# Refining a minibinder against a Morganellaceae HAD-IA family hydrolase

The most distinctive residue at this site is a phenylalanine on one of the target's strands. In the starting model, its backbone paired with the binder's last strand while its ring met that strand's side chains. The target is a HAD-IA family hydrolase from Morganellaceae, and the binder has 70 residues. Every structure and outcome here is a model's prediction, with no experiment behind it.

Target sequence: MKKNEYYVKLLGELSEKDILPGVKDFIIRANKLNIPCAVASASRNAPFILKKLNIDNYFNAIVDPALLSKGKPDPEIFLKAASSVDVLPQDAIGFEDAESGITALNRAGIFSVGVTADHSLLTGADLIISSFEEITPESVLKIKQ

Starting binder: MLLFSVTDENGEEYEVYSDGLIDEDEREWARRAQRRLERARRRGRNVKPLLRKLVRRRIVQQLLAFLLAV

This is the structural model for those sequences.
Amino acid sequence: MKKNEYYVKLLGELSEKDILPGVKDFIIRANKLNIPCAVASASRNAPFILKKLNIDNYFNAIVDPALLSKGKPDPEIFLKAASSVDVLPQDAIGFEDAESGITALNRAGIFSVGVTADHSLLTGADLIISSFEEITPESVLKIKQ
Amino acid sequence: MLLFSVTDENGEEYEVYSDGLIDEDEREWARRAQRRLERARRRGRNVKPLLRKLVRRRIVQQLLAFLLAV
Repeated sequence: MKKNEYYVKLLGELSEKDILPGVKDFIIRANKLNIPCAVASASRNAPFILKKLNIDNYFNAIVDPALLSKGKPDPEIFLKAASSVDVLPQDAIGFEDAESGITALNRAGIFSVGVTADHSLLTGADLIISSFEEITPESVLKIKQ
Repeated sequence: MLLFSVTDENGEEYEVYSDGLIDEDEREWARRAQRRLERARRRGRNVKPLLRKLVRRRIVQQLLAFLLAV
């Protein structure tokens, strides 16, 4: 049995219903404000997944994992994401739900927002939220100030 | 590369592979997923539906790694 074929079947079943609460509204709002967004996922399938979720048009860039030499907690992926949208790390806000990702953001010098229901897990983040329903691009910008 | 495997109540084996660069993020997820599946198996529950849910959710959660350029 081929695991890639099973994974591809699950990818094909994705829809907008699989988007985590508040994420779509957040990125749509960022787009209306002309704030560029970049995906910093190590997945080779990120472009396909974004298209299945019908949110690919809201991202200005997707880091190509073939160009990475190191994974999280190394800052490389976030530094490449920032450069892909022509922003310095100090002028970016990064989102993550994993400890190693928060470490990568902090090492990159990027303002870090940790997304977790258990706030004991992402202790190094500059801001911790339970859900994207709690924030807007404007509110995070004010907090970063 | 293989992250972990799990065997269901019928002896059927499922293998979970990485679809990208294996890093600490992927290892953290794999460990938590494996523990949940082992607990379900010990309780006599069908692991296939849980595995499907965990993998499906992981696929989407990997996209939470993104930047705003402000």

That phenylalanine is target F95. Binder positions 65–70 ran between its strand and the one carrying target A38, while the binder's second helix lay against target helices. Each round was compared with the reference, meaning the best design so far.

## Round 1: D25I, L63V, L67M, A69E

Binder D25 sat near target E96 and D97, and L63 touched target A46, I49 and L50. On the last strand, L67 met target F78, A81, A82 and I110, and A69 met target P36, V85 and V87.

This variant was one to drop, predicted to bind worse. M67 lost target F78, and E69 lost target V85. Poorer strand packing and a charge in nonpolar surroundings are plausible causes.

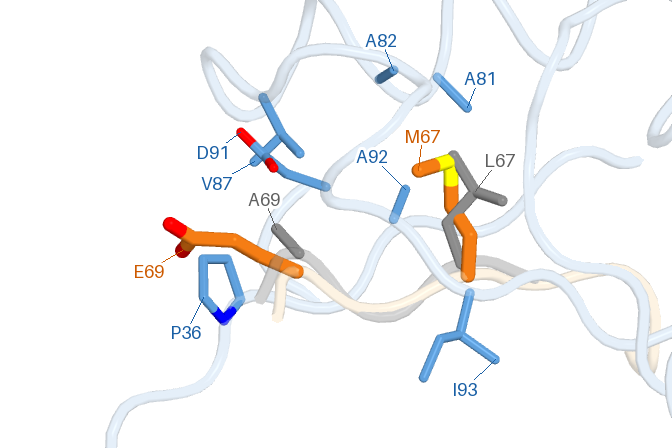
L67M and A69E near target P36, A82 and V87, with old side chains gray, new ones orange and target residues blue. The close-ups each come from a single predicted structure, whose polar contacts are dashed; the description keeps to bonds found in a majority of the models.

## Round 2: L21I, I59R

Binder loop residue L21 touched target L68, K70 and G71, while I59, in the second helix, touched target Y7, L11 and I49.

Introducing the pair left predicted binding intact, and the reference stayed. I21 made a backbone hydrogen bond with target A42. R59 hydrogen-bonded to target Y7 and kept L11, suggesting that arginine's long stem can partly replace a hydrophobic side chain.

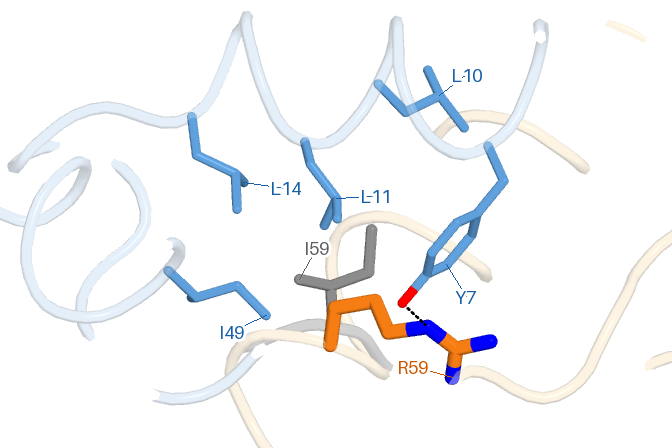
I59R beside target Y7, L11 and I49.

## Round 3: L21K, F66L

Binder L21 lay against the target loop around K70, and F66 filled a pocket of target F26, I27, F59, F95 and F132.

When both substitutions were introduced, modelled binding held steady, so neither was kept. K21 found no lasting partner. L66 lost target F26 and I27 but gained V39, apparently filling enough of the pocket without a ring.

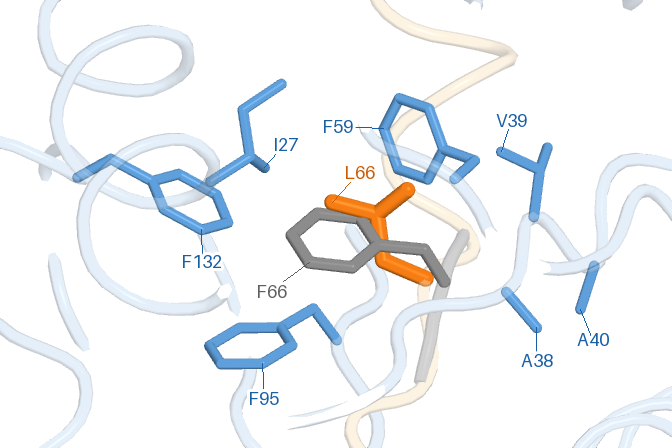
F66L among target V39, F59, F95 and F132.

## Round 4: E24N, E28W

In the binder's first helix, E24 paired its backbone with target K72 and touched P73, while E28 only grazed target residues 98–100.

The variant brought no predicted gain or loss and was set aside. Neither new residue held a contact, though new hydrogen bonds from binder D25 to target S100 may have compensated.

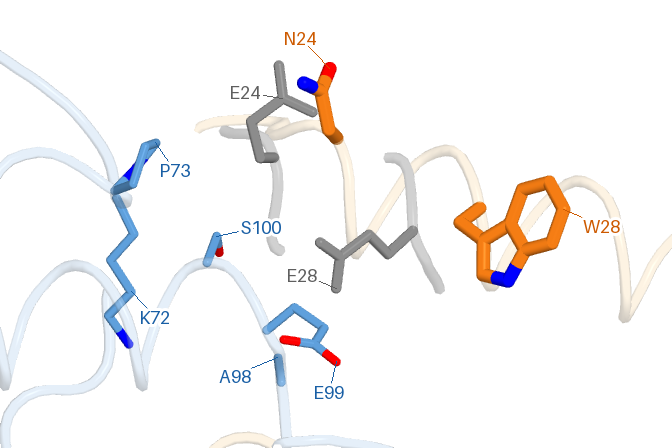
E24N and E28W near target K72, P73 and S100.

## Round 5: L21M, K48A, L63W, L68M

Binder L21 touched the target's K70 loop, K48 brushed target Y6, and L63 met target A46, I49 and L50. Binder L68 rested on target F26, I35 and F95.

Introducing these left computed binding about the same, and the reference stood. M21 and A48 stayed near their old partners, W63 reached target V23, L53, I55 and F59, and M68 added target I93, P137 and L141. Both sites seemed to accept other hydrophobic residues without clear benefit.

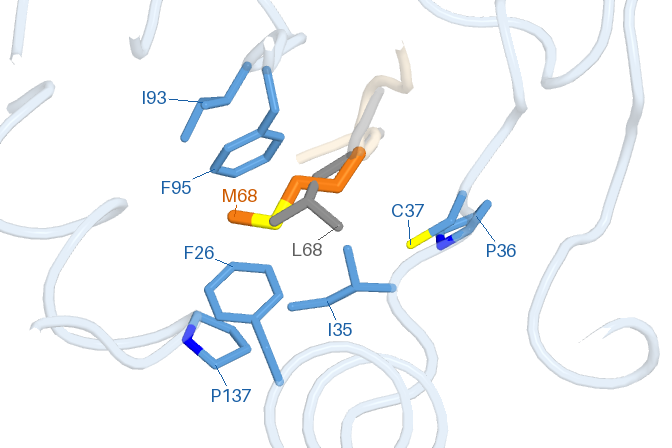
L68M against target F26, I35, F95 and P137.

## Round 6: E13D, E28Q

Binder E13, on the second strand, scarcely reached target M1, and E28 sat loosely by target S100.

With both introduced, predicted binding held steady, and neither was retained. The new side chains had no stable target contacts, which fits peripheral positions.

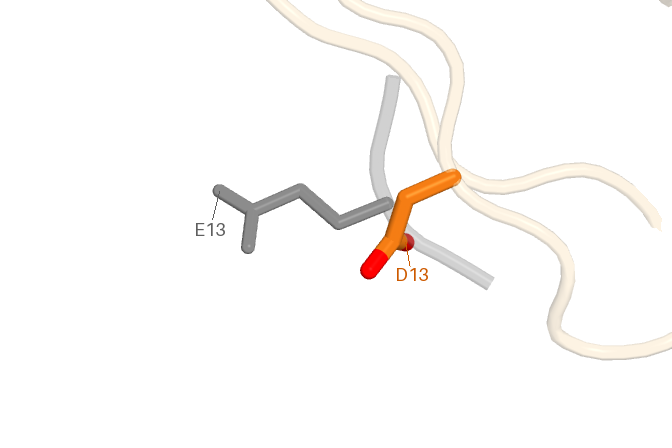
E13D, with no target residue close enough to draw.

## Round 7: D25E, A65Q

Binder D25 touched target A98 and S100, close to the acidic E96 and D97. A65, just before the last strand, offered only a backbone pairing with target A40.

This variant was a keeper, predicted to bind better, and became the reference. E25 formed a salt bridge with target K72, although it remained near the acids. Q65 kept the pairing and hydrogen-bonded to target K72 and D97. Longer reach into this charged cluster probably helped, but neither substitution was tested alone.

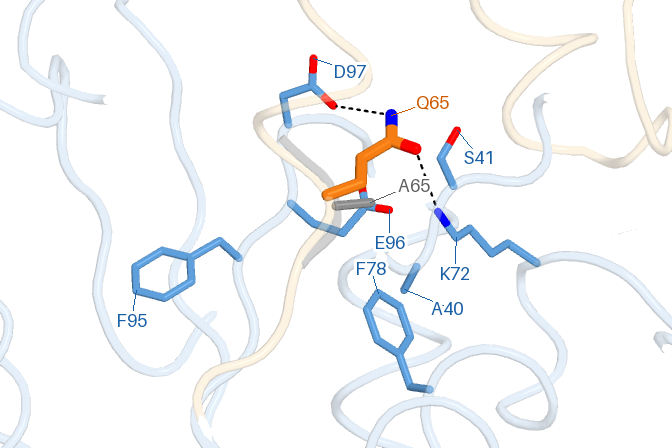
A65Q beside target A40, K72, E96 and D97.

## Round 8: E25D, Q61E, Q65S, F66G

Binder E25 and Q65 engaged target K72, Q61 skimmed target L20 and D97, and F66 occupied the aromatic pocket.

Introducing the set lowered predicted binding, so it was discarded. D25 lost the salt bridge and E61 sat near target D97, though S65 still hydrogen-bonded to target K72. G66 retained only its backbone pairing, making the emptied pocket a likely contributor.

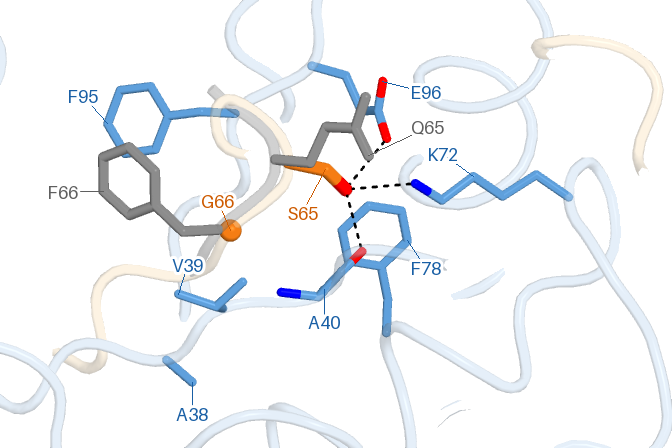
F66G and Q65S near target A40, K72, F95 and E96.

## Round 9: E13R, D19E, E28A, L67K

Binder E13 grazed the target's N-terminus, and loop residue D19 hydrogen-bonded to target Y7, S43, R44 and N45. E28 now bonded to target S100, and L67 sat against target F78 and its nonpolar neighbors.

When these entered the reference, predicted binding declined sharply, and they were rejected. The binder could not be placed reliably, leaving no contacts to interpret. Burying K67 is a chemically reasonable suspect, though disturbing the D19 network could also matter.

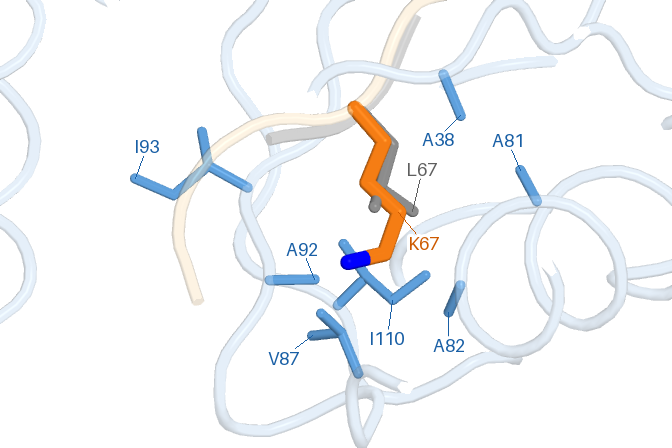
L67K with target A38, A81, A82 and I110.

## Round 10: E24D, E28D, Q65K, L68K

Binder E24 and E28 contacted target S100, and Q65 bridged target K72 and D97. Binder L68 covered target F26, I35 and F95.

The variant was dropped, with far worse predicted binding. D24 kept its backbone bond to target K72, while D28 lost contact. K65 gained salt bridges to target E96 and D97 but approached the positive K72. Binder K68 lost target F95 and put a charge among hydrophobic residues, probably at considerable cost.

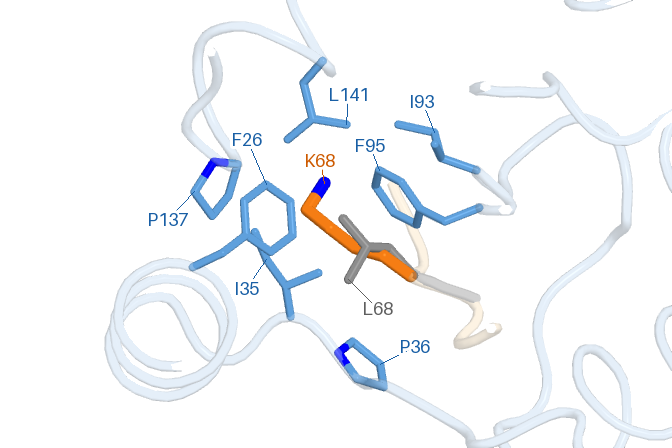
L68K among target F26, I35, P137 and L141.

## Round 11: Y14Q, L67F

Binder Y14, on the second strand, leaned on target K2, and L67 touched target F78, A81, A82 and I110.

Introducing the pair lowered modelled binding, and the reference stayed. Q14 had no steady partner. F67 traded target F78 and I110 for A38, V85 and A92, and binder Q65 lost its bond to target D97. The ring may have been an awkward fit.

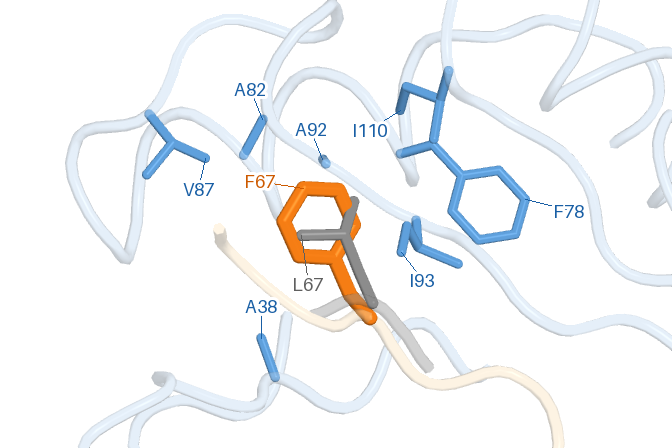
L67F near target A38, F78, A92 and I110.

## Round 12: E12N, I59V, Q62N, L68N

Binder E12 formed a salt bridge with target K2, I59 touched target Y7, L11, L14 and I49, and Q62 hovered near target S41. Binder L68 covered the target's F26 patch.

When these were introduced, computed binding declined, and none was kept. N12 lost the bridge and V59 lost target L14, while N62 gained a backbone-mediated bond to target S41. N68 kept only its strand pairing, so lost hydrophobic contact probably contributed.

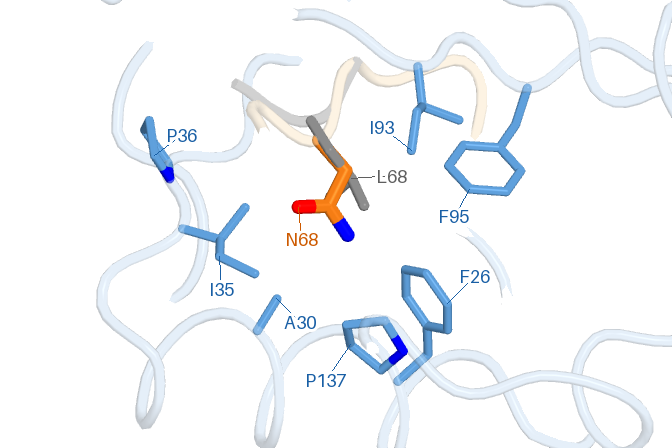
L68N beside target F26, I35, I93 and F95.

## Round 13: R56L, F66T

Binder R56, in the second helix, made salt bridges with target E13 and D18, and F66 filled the aromatic pocket.

This variant was a drop, expected to bind worse. L56 touched only target L10, and the T66 side chain reached only target F59. Either the missing bridges or the underfilled pocket could explain it.

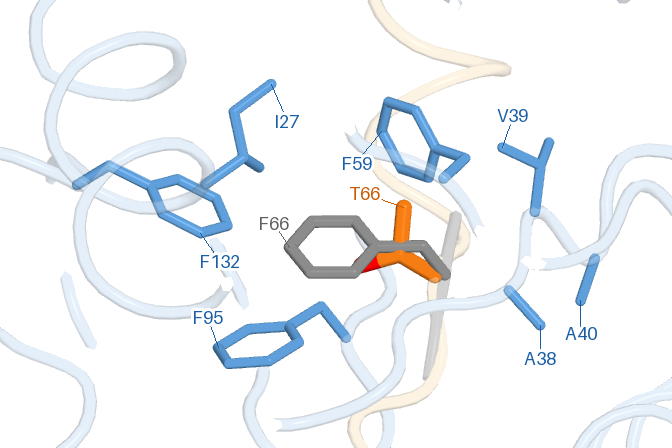
F66T among target I27, F59, F95 and F132.

## Round 14: Q65L, A69Q

Binder Q65 paired with target A40 and bonded to K72 and D97, while A69 paired with target P36.

Introducing both lowered predicted binding, so they were discarded. L65 moved into the aromatic pocket and paired with target F95, and Q69 paired with target D91. The strand had slipped by one residue, perhaps because leucine preferred the pocket to the charged cluster.

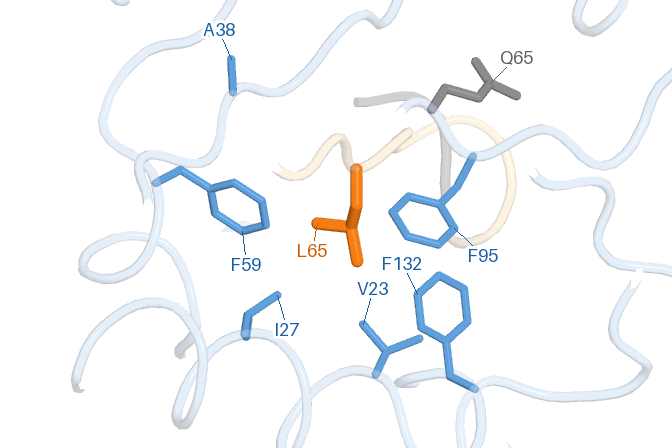
Q65L near target I27, F59, F95 and F132, with the old binder laid onto the new pose.

## Round 15: Y14Q, E15D, Q61E, L67I

Binder Y14 touched target K2, E15 brushed the target's N-terminus, and Q61 skimmed target L20 and D97. L67 occupied the target's F78 pocket.

When these went in, predicted binding improved, giving a new reference. Q14 hydrogen-bonded to target Y6, D15 stayed peripheral, and E61 sat near the like-charged target D97. I67 kept target F78, lost I110 and added A38 and G94. Isoleucine's fit and preference for strands may have helped, but its effect was not isolated.

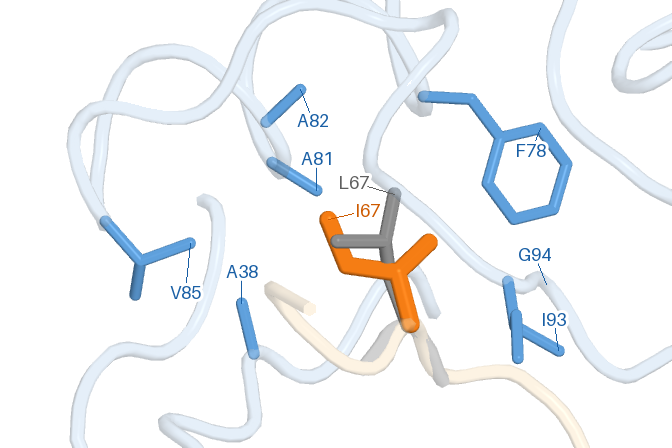
L67I among target A38, F78, A82 and G94.

## Round 16: V55Y, L63R

On the binder's second helix, V55 touched target Y7 and L10, and L63 now touched target L50, L53 and I55.

The variant was predicted to bind worse and was dropped. Y55 lost target L10 and bonded to N4. R63 bonded to target S43 but lay against A46, I49 and L50, where a hydrogen bond may not have repaid the cost of shielding a charge from water.

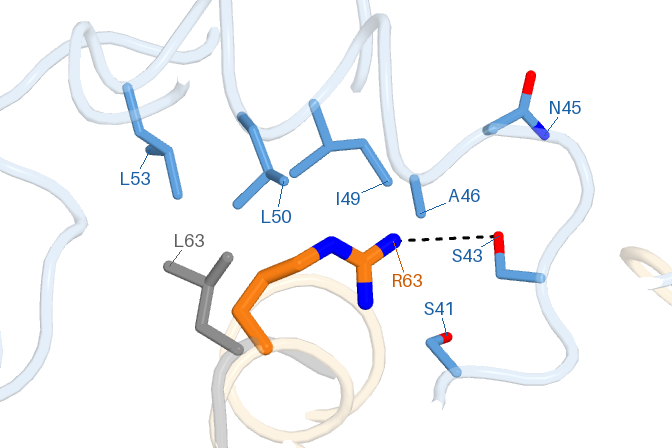
L63R beside target S43, A46, I49 and L50.

## Round 17: Q14L, D19E, F66H, V70D

Binder Q14 bonded to target Y6, D19 held the target's S43 loop, and F66 filled the aromatic pocket. Terminal V70 touched target D91, I93 and L141.

Introducing these greatly lowered predicted binding, and the reference stood. L14 lost contact, while E19 kept most of its hydrogen bonds. H66 lost target F26, and D70 gained a salt bridge to target K144 but sat beside the acidic D91. Added polarity at both hydrophobic sites is a plausible cause.

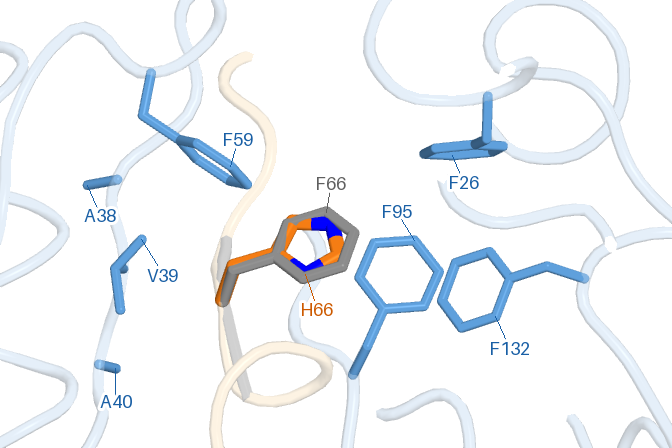
F66H among target F26, F59, F95 and F132.

## Round 18: I59R, L63A

Binder I59 touched target Y7, L11, L14 and I49, and L63 met target L50, L53 and I55.

When the pair was introduced, modelled binding improved, and both were kept. R59 retained only target L11, A63 sat against target A46, I49 and L50, and binder Y17 gained a backbone-mediated bond to target Y7. These contacts do not clearly explain the gain. I59R had been neutral alongside L21I, which hints at L63A or the combination, although the background differed.

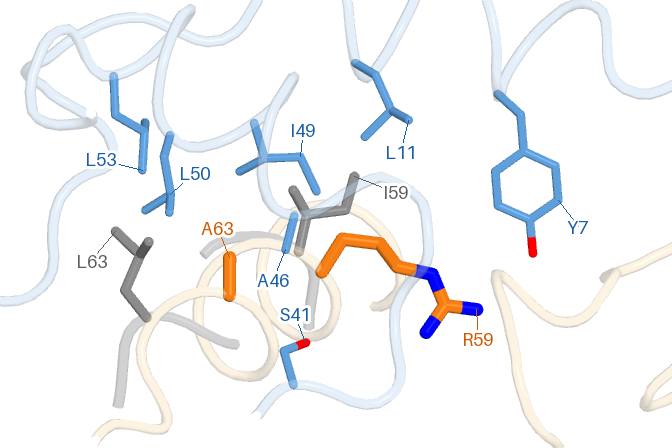
L63A and I59R near target Y7, L11, A46 and I49.

## The final design and what this target wants

The round 18 design was the best overall, predicted to bind far better than the start. It carried Y14Q, E15D, D25E, I59R, Q61E, L63A, A65Q and L67I.

Final binder: MLLFSVTDENGEEQDVYSDGLIDEEEREWARRAQRRLERARRRGRNVKPLLRKLVRRRRVEQALQFILAV

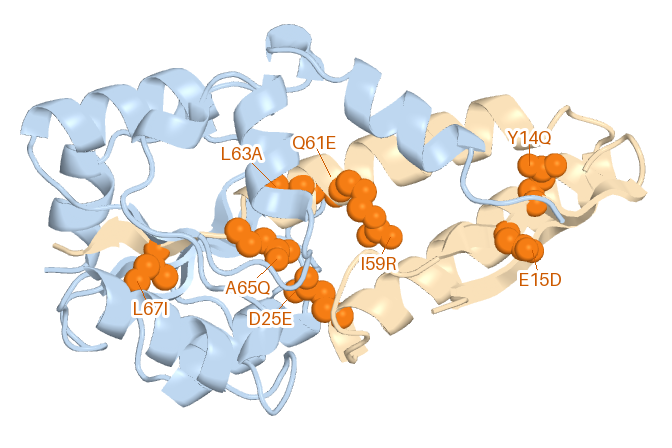
The final complex, with the target pale blue, the binder pale orange and side chains that differ from the start as orange spheres.

The predictions favored a hydrophobic binder strand paired with the target along both edges. That meant phenylalanine at 66 (leucine was tolerated), isoleucine or leucine at 67, leucine or methionine at 68, and small nonpolar residues at 69 and 70. Every variant with a polar or charged substitution in this stretch fared worse, though always alongside other changes.

Around the strand, they favored binder Q65 and E25 facing target K72, with D19 retained at the target's S43 loop and R56 opposite target E13 and D18. Binder position 63 did well with alanine when paired with R59, while positions 21 and 28 appeared permissive. The predictions argued against a charge at 63, leucine at 65, a small residue at 66 and a bulky ring at 67.